The target was PTS sugar transporter subunit IIA from a Gammaproteobacteria bacterium.

Target sequence: MAHNEFLHVVIRFETIFTPVTVRFVHNCQSRKSALQHSAQIIHQERKSIDSRKLLEKLTEREELACTVIDDTRVALPHCRLEECSTPIGALLRFKPDVPFGNAGAVTLAFTLVVPVETDDDHLQILKTIAMVCSDPSQLGELLEARSPTSLRDTFLSFARQIE

Starting antibody Fv, numbered sequentially along each chain: VH: EVQLVESGGGLVQPGGSLRLSCAASGFTSNRYSIHWVRQAPGKGLEWVAVVYPLFGIINYADSVKGRFTISADTSKNTAYLQMNSLRAEDTAVYYCSRKGISYSNSFDYWGQGTLVTVSS VL: DIQMTQSPSSLSASVGDRVTITCRASQDIYNYLAWYQQKPGKAPKLLIYSADNLESGVPSRFSGSRSGTDFTLTISSLQPEDFATYYCQQSSIYSTDVTFGQGTKVEIK

The predicted pose of the binder on its target:
């Protein structure tokens, strides 16, 4: 069996985290509410994705294994969805931090939805986000962003450096 | 101090089963994938399997697909390799190792290995 | 499948010799290659990551280089503790699949 050793694909993160899907959220009190905000915002940008079904899939995935990156206050909720034709996500910054079960509270959530037919792109997208957030200097700059526009631009700049 | 400790090796008959454990300490497995790599006596290194709980990723070498199952218990910071339908060619020292999210993305720490002998 | 063809399979050398070991990847793997040292009865030890970066604590006599799909490990002046088996390994940051070279045994002449 051939397995995919790649193979560096240029990810267009600006099409995944759009100006619409990057938001600051105040007084979000639970993981379910955080996932619900993400699902609603993704639906606003991509109407073909039903927000209730997306919330269900995100919740199921999170219950299998927590997506909080240890020592970072960042979560990577993600799932595959039949109605998803190309990757799309939401980047939410919370004030105050949101409890994510036993893994602690998070200040950022990068939510990602990918097509069910995606073999490699899923991992490539998630690993790039995790690499940015695992760099203390880059994470510090993300957490210091003063607006959704600044947060998005800062992340896009760091993601391009990894590529 | 980062440590990985394998356990569960031993002597088993062909067709038998064995479960290996990889206990991690000094880091969390959430930020690392855990891999099994084996080495038959006098032979080179052969990658076997990976679990990456943060991303929900599991994969296997073709030589073990359908017979081996890798899993993780993140509450115990431990990975497991369930080996079924064992064959003589599975005889090896089994190492666990980690690969980080970092830009190096290499096996920086290894356990000392556990010997699995498959013999009638 | 990416195959890693490592050569030579063994070599004999004396203390102080310059030793060169090569790996060829069957396709472009960028700089996603690591080198390991393994002594008898011991686990492998990381020497070089990302083709040419020295792991912390590894002596500066070890170096790595890349030319296309050809990768080289060099030991500039072989020491008694360097008699071991060396492995290359491809490790894409975007893939979980891993391939090792066949190994090169460095023996005392």
């Amino acid at each position: 069996m051939a397995h995919n050793e790649f193979l560096h694909v240029v990810i267009r993160f600006e099409t995944i985290f759009t100006p619409v899907t990057v938001r600051f959220v105040h007084n979000c009190q639970s993981r379910k509410s955080a996932l619900q905000h993400s699902a609603q915002i993704i639906h606003q940008e991509r109407k073909s994705i039903d927000s209730r079904k997306l919330l269900e899939k995100l919740t199921e995935r999170e219950e299998l294994a927590c997506t909080v990156i240890d020592d970072t206050r960042v979560a990577l909720p993600h799932c595959r969805l039949e109605e998803c034709s190309t990757p799309i996500g939401a980047l939410l910054r919370f004030k105050p931090d949101v409890p994510f079960g036993n893994a602690g509270a998070v200040t950022l959530a990068f939510t990602l939805v990918v097509p069910v037919e995606t073999d490699d792109d899923h991992l490539q997208i998630l690993k790039t986000i995790a690499m940015v957030c695992s760099d203390p200097s880059q994470l510090g700059e993300l957490l210091e962003a003063r607006s959704p526009t600044s947060l998005r631009d800062t992340f896009l700049s760091f993601a391009r450096q990894i590529e | 101090e980062v440590q990985l400790v394998e356990s569960g090796g031993g002597l088993v008959q062909p067709g038998g089963s064995l479960r290996l454990s990889c206990a991690a300490s000094g880091f969390t497995s959430n930020r690392y994938s855990i891999h099994w790599v084996r080495q038959a006596p006098g032979k080179g290194l052969e990658w076997v399997a990976v679990v990456y709980p943060l991303f929900g990723i599991i994969n296997y070498a073709d030589s073990v697909k359908g017979r081996f199952t890798i899993s993780a218990d993140t509450s115990k910071n431990t990975a497991y390799l369930q080996m079924n339908s064992l064959r003589a060619e599975d005889t090896a020292v089994y190492y666990c190792s980690r690969k980080g999210i970092s830009y190096s993305n290499s096996f920086d720490y290894w356990g000392q290995g556990t010997l699995v002998t498959v013999s009638s | 499948d990416i195959q890693m063809t490592q050569s030579p399979s063994s070599l004999s050398a004396s203390v102080g010799d310059r030793v060169t070991i090569t790996c060829r990847a069957s396709q472009d793997i960028y700089n996603y290659l690591a080198w390991y040292q393994q002594k008898p009865g011991k686990a492998p030890k990381l020497l070089i990551y990302s083709a040419d970066n020295l792991e912390s604590g590894v002596p500066s006599r070890f170096s790595g280089s890349r030319s296309g799909t050809d990768f080289t490990l060099t030991i500039s002046s072989l020491q008694p503790e360097d008699f071991a088996t060396y492995y290359c390994q491809q490790s894409s940051i975007y893939s979980t699949d891993v391939t090792f070279g066949q190994g090169t045994k460095v023996e005392i002449k």

Every structure and outcome here was a model's prediction, not a laboratory measurement.

## Candidate 1

Heavy-chain p.Leu54Val was combined with light-chain p.Asp28Ser and p.Asp97Ser. Leu54 had packed against target Thr67 and Ile69, its backbone hydrogen-bonding to Arg61. Asp28 had grazed target Leu7, and Asp97 had sat near the target's like-charged Glu5.

Set against the starting design, this candidate's predicted binding was far inferior. No reliable pose emerged. Shortening Leu54 may have outweighed any relief of charge repulsion.

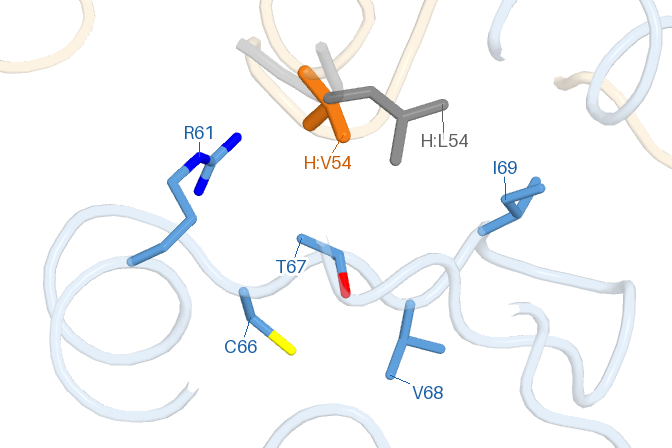
Heavy-chain p.Leu54Val near Arg61, Thr67 and Ile69, with the old side chain gray, the new one orange and target residues blue. Each close-up shows one of several predicted models, with close polar atoms joined by dashes; some don't hold up in repeat predictions, and the text doesn't count them.

## Candidate 2

Heavy-chain p.Tyr52Trp accompanied light-chain p.Ser92Ile and p.Tyr94Phe. The original residues had touched target Lys127, Phe6 and Gln124, respectively.

The model suggested a far more potent binder, which became the current lead. Trp52 stayed on target Lys127, Ile92 made no lasting contact, and Phe94 reached target Gln124, Lys127 and Ile162. Aromatic packing along the lysine's hydrocarbon stem plausibly helped, though the mutations shared the credit.

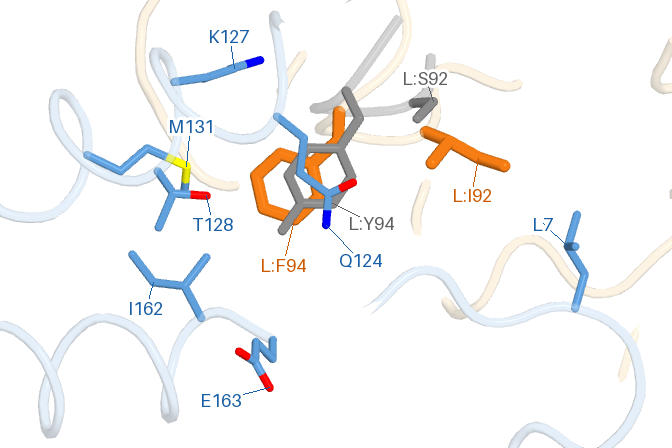
Light-chain p.Tyr94Phe and p.Ser92Ile with target Leu7, Gln124, Lys127 and Ile162.

## Candidate 3

Heavy-chain p.Ile57Val was paired with light-chain p.Ile93Leu. Ile57 had rested on target Leu123; Ile93 had packed on target Met131, with a backbone hydrogen bond to Lys127.

Engineered into the current lead, the pair tightened predicted binding and was carried forward. Val57 only brushed Leu123, while Leu93 kept its predecessor's contacts. Heavy-chain Tyr103 picked up target Ile162 and light-chain Tyr30 hydrogen-bonded to target His8, suggesting a subtle reseating.

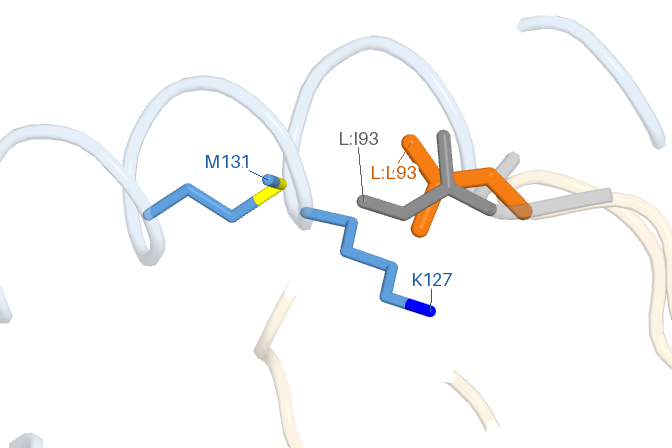
Light-chain p.Ile93Leu beside target Lys127 and Met131.

## Candidate 4

Heavy-chain p.Asn105Leu came with light-chain p.Asn31Asp. Asn105 had hydrogen-bonded to target Lys127, whereas Asn31 had no stable partner.

Computed binding came out much weaker than for the current lead. Leu105 lost contact, Asp31 skimmed target His3, and light-chain Tyr30 lost its bond to target His8. Leucine's side chain cannot accept a hydrogen bond from lysine, a likely cost.

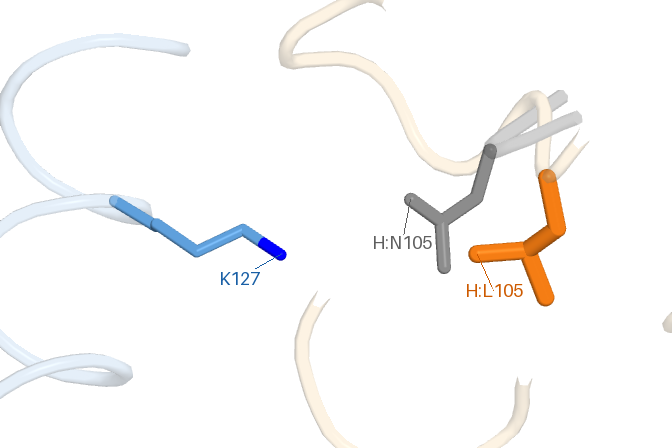
Heavy-chain p.Asn105Leu beside target Lys127.

## Candidate 5

Heavy-chain p.Asn105Glu joined light-chain p.Asn31Thr and p.Phe94Met. Asn105 had bonded to target Lys127, Asn31 had been unengaged, and Phe94 had packed on target Gln124 and Lys127.

By the model's reckoning, this was a weaker binder than the current lead. Neither Glu105 nor Thr31 held a contact, and Met94 shifted to target His8, Asp120 and Gln124. Glutamate formed no salt bridge with Lys127, so geometry perhaps mattered more than charge.

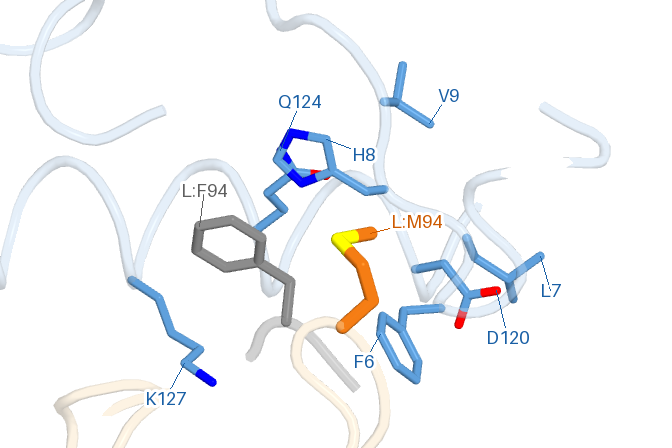
Light-chain p.Phe94Met among target His8, Asp120, Gln124 and Lys127.

## Candidate 6

Heavy-chain p.Val57Ile was tried with light-chain p.Leu93Phe. Val57 had grazed target Leu123, while Leu93 had engaged target Lys127 and Met131.

Compared with the current lead, modelled binding was inferior. Ile57 regained Leu123, but Phe93 moved to target Phe6 and Asp120, and heavy-chain Trp52 and Asn105 both released Lys127. The ring was probably too bulky for a site that accommodated leucine and isoleucine.

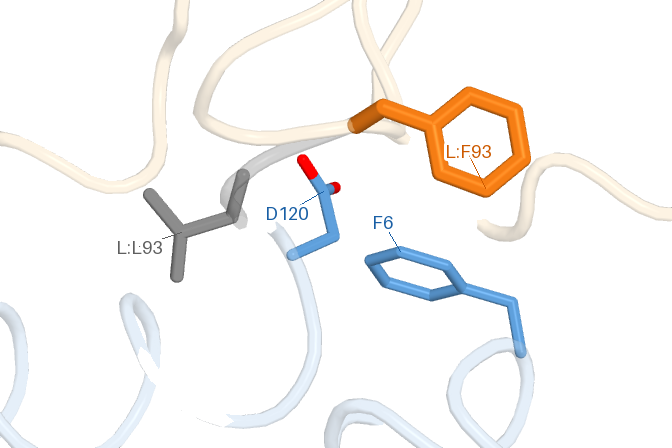
Light-chain p.Leu93Phe near target Phe6 and Asp120, with the old binder overlaid on the new pose.

## Candidate 7

Heavy-chain p.Ile101Asp and p.Tyr103Phe accompanied light-chain p.Asp28Tyr. Ile101 had packed on target Ala130, and Tyr103 on target Met131 and Ile162; Asp28 had no persistent contact.

These mutations were predicted to leave the binder far less potent, and its placement became uncertain. Putting aspartate's charge against a nonpolar patch was the likeliest cause, although it was not tested alone.

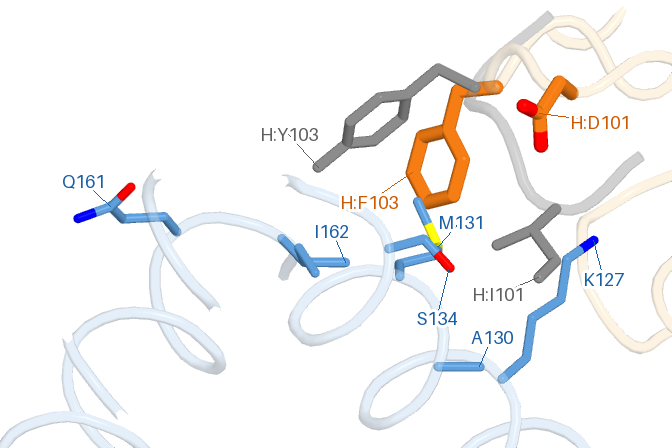
Heavy-chain p.Tyr103Phe and p.Ile101Asp, overlaid on the earlier pose, near target Ala130, Met131 and Ile162.

## Candidate 8

Heavy-chain p.Phe55Pro stood alone. Phe55 had nestled among target Leu76, Leu123, Leu126, Lys127 and Ala130, with backbone hydrogen bonds to His78 and His122.

Introduced into the current lead, proline greatly loosened predicted binding and left no dependable pose. It presumably could not fill this hydrophobic pocket, and it also lacks a backbone NH and constrains the loop.

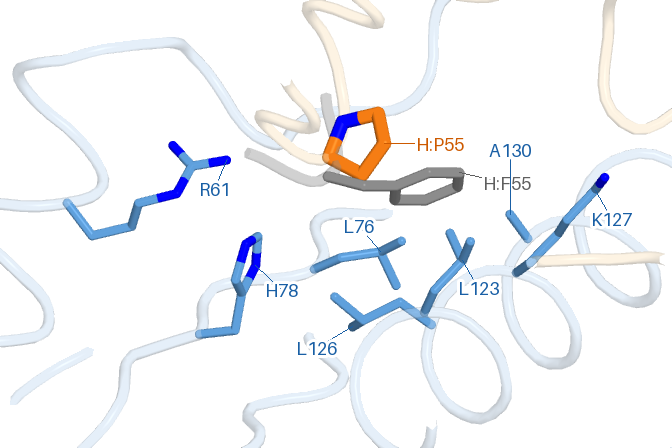
Heavy-chain p.Phe55Pro, overlaid on the earlier pose, among target Leu76, His78, Leu123 and Leu126.

## Candidate 9

Heavy-chain p.Leu54Ala changed the residue that had lain against target Thr67 and Ile69 and bonded through its backbone to Arg61.

With alanine, computed binding was far weaker, and the model could not settle on a pose. Alanine has the same backbone groups, so the loss pointed to leucine's side-chain packing.

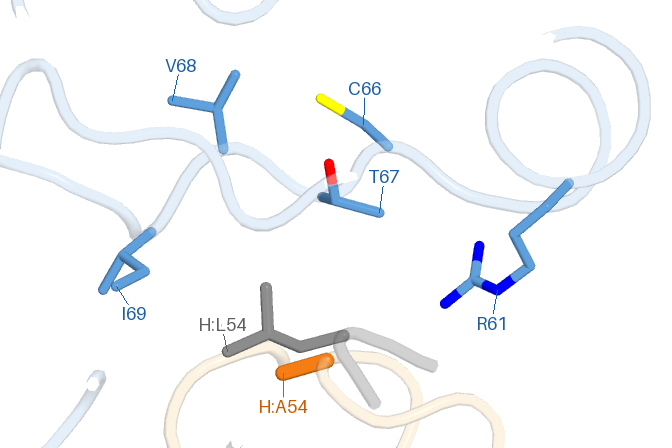
Heavy-chain p.Leu54Ala, overlaid on the earlier pose, near target Arg61, Thr67 and Ile69.

## Candidate 10

The heavy chain received p.Arg31Lys, p.Leu54Arg and p.Phe55Leu. Arg31 had touched target Ile69 and bonded to Asp70's backbone, Leu54 had covered target Thr67 and Ile69, and Phe55 had occupied the pocket by target Leu126.

The model judged this a much weaker binder than the current lead, with no credible pose. Arg54 may have been repelled by target Arg61, and Leu55 may have underfilled the pocket.

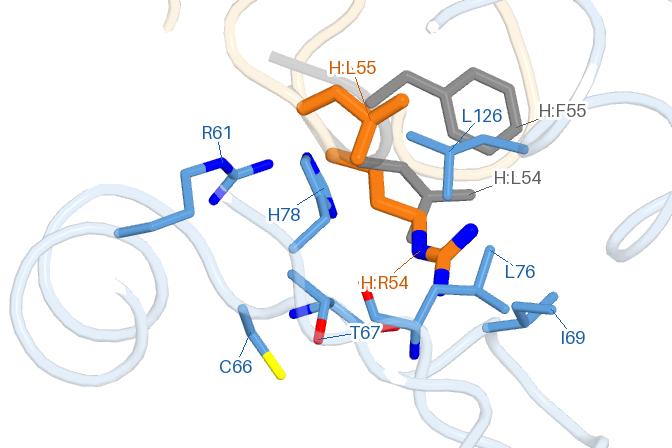
Heavy-chain p.Phe55Leu and p.Leu54Arg, overlaid on the earlier pose, near target Arg61, Ile69 and Leu126.

## Candidate 11

Light-chain p.Phe94Val replaced the ring that had rested on target Gln124 and Lys127.

Against the current lead, predicted binding was inferior. Val94 retained only Lys127, and neighboring Leu93 lost target Met131. Valine seemed too short to span the same surface.

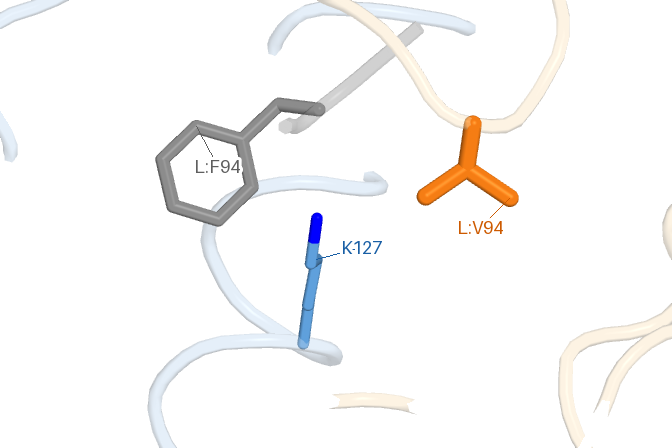
Light-chain p.Phe94Val beside target Lys127, with the old binder overlaid on the new pose.

## Candidate 12

Light-chain p.Ile92Met altered a residue with no consistent target contact.

The prediction was for a more potent binder, and this became the current lead. Met92 had no steady partner either, so the contacts did not explain the gain.

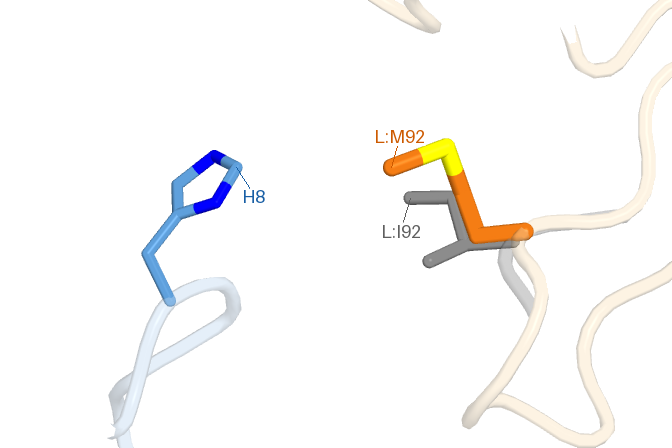
Light-chain p.Ile92Met near target His8.

## Candidate 13

Heavy-chain p.Trp52Tyr and p.Ser102Thr joined light-chain p.Tyr32Trp. Of the old residues, only Trp52 had held the target, at Lys127.

Built into the current lead, the set loosened modelled binding. Tyr52 moved to target Leu123, Thr102 touched target Met131, and Trp32 remained unengaged. Target Lys127 gained a backbone bond from heavy-chain Ile101 but lost heavy-chain Asn105 and lay near heavy-chain Lys99, possibly incurring repulsion.

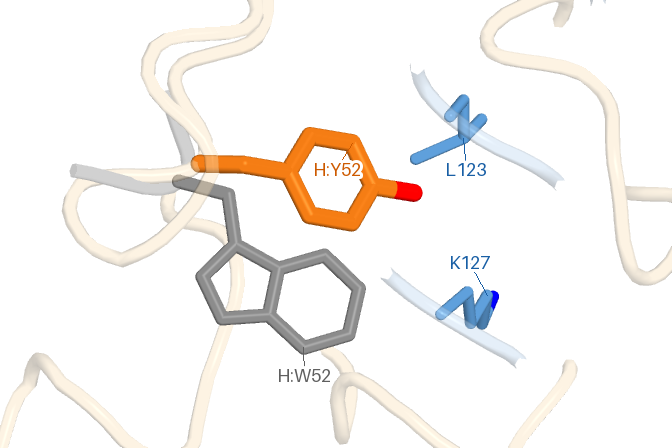
Heavy-chain p.Trp52Tyr near target Leu123 and Lys127.

## Candidate 14

Heavy-chain p.Asn30Gly and p.Leu54Val came with light-chain p.Phe94Trp. Asn30 had hydrogen-bonded to target Asp70 and the backbones of Val68 and Asp70. Leu54 had packed on target Thr67 and Ile69, and Phe94 on target Gln124 and Lys127.

Expected binding fell far below the current lead's, without a trustworthy pose. Losing both the amide and the leucine probably undermined the grip on the target's loop, leaving tryptophan's effect unknown.

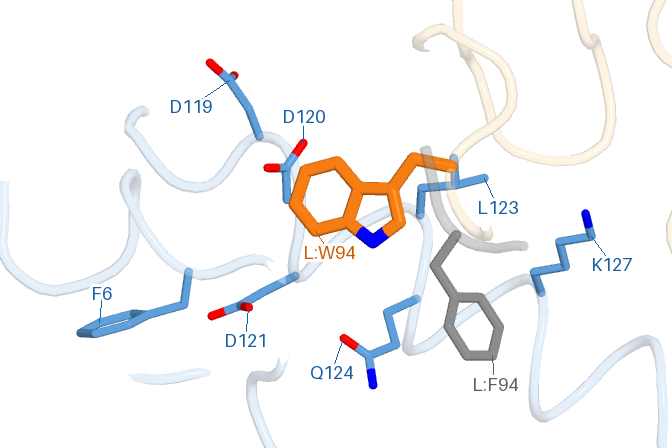
Light-chain p.Phe94Trp, overlaid on the earlier pose, near target Asp120, Gln124 and Lys127.

## Candidate 15

Heavy-chain p.Asn30Arg was paired with light-chain p.Ser95Gly. Asn30 had bonded to target Val68 and Asp70, while Ser95 had brushed target Leu123.

By the model's estimate, this was a far weaker binder, and its position was unresolved. Although opposite in charge to Asp70, arginine probably could not reproduce the short amide's bonds; glycine may also have slackened its own loop.

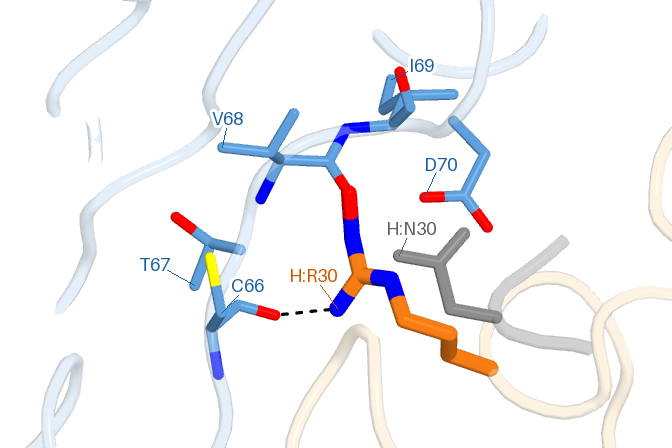
Heavy-chain p.Asn30Arg beside target Val68, Ile69 and Asp70.

## Candidate 16

Light-chain p.Phe94Tyr added a hydroxyl to the ring that had packed on target Gln124 and Lys127.

Set beside the current lead, its predicted binding was inferior. Tyr94 kept that packing and hydrogen-bonded to target Thr128, but heavy-chain Asn105 lost target Lys127. The new bond apparently did not repay that loss or the cost of stripping water from the hydroxyl.

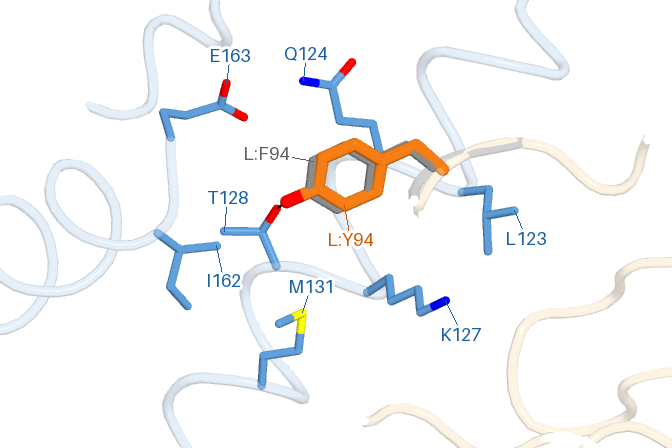
Light-chain p.Phe94Tyr among target Gln124, Lys127 and Thr128.

## What the predictions favored

Candidate 12 was the best overall, with a confidently modelled interface and far stronger predicted binding than the start. It carried heavy-chain p.Tyr52Trp and p.Ile57Val with light-chain p.Ser92Met, p.Ile93Leu and p.Tyr94Phe.

Final sequence: VH: EVQLVESGGGLVQPGGSLRLSCAASGFTSNRYSIHWVRQAPGKGLEWVAVVWPLFGVINYADSVKGRFTISADTSKNTAYLQMNSLRAEDTAVYYCSRKGISYSNSFDYWGQGTLVTVSS VL: DIQMTQSPSSLSASVGDRVTITCRASQDIYNYLAWYQQKPGKAPKLLIYSADNLESGVPSRFSGSRSGTDFTLTISSLQPEDFATYYCQQSMLFSTDVTFGQGTKVEIK

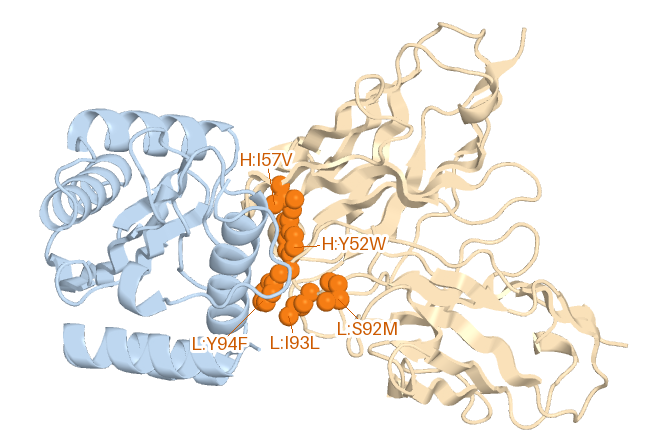
The final complex, with the target pale blue, the binder pale orange and side chains differing from the start as orange spheres.

Along the target's Thr67–Asp70 loop, the predictions favored a short amide at heavy-chain 30 and leucine at heavy-chain 54. The pocket by target Leu126 suited heavy-chain Phe55, and the Ala130, Met131 and Ile162 patch suited the hydrophobic surfaces of heavy-chain Ile101 and Tyr103. Target Lys127 was best served by packing from heavy-chain Trp52 and light-chain Phe94, with hydrogen bonds from heavy-chain Asn105 and light-chain Leu93's backbone. Methionine was preferred to isoleucine at light-chain 92, for unclear reasons.

The predictions disfavored shrinking heavy-chain Leu54, proline at heavy-chain 55, and valine or tyrosine at light-chain 94. Combined mutations also argued, less directly, against charges on nonpolar patches, a ring at light-chain 93, and new contacts gained at the expense of those around target Lys127.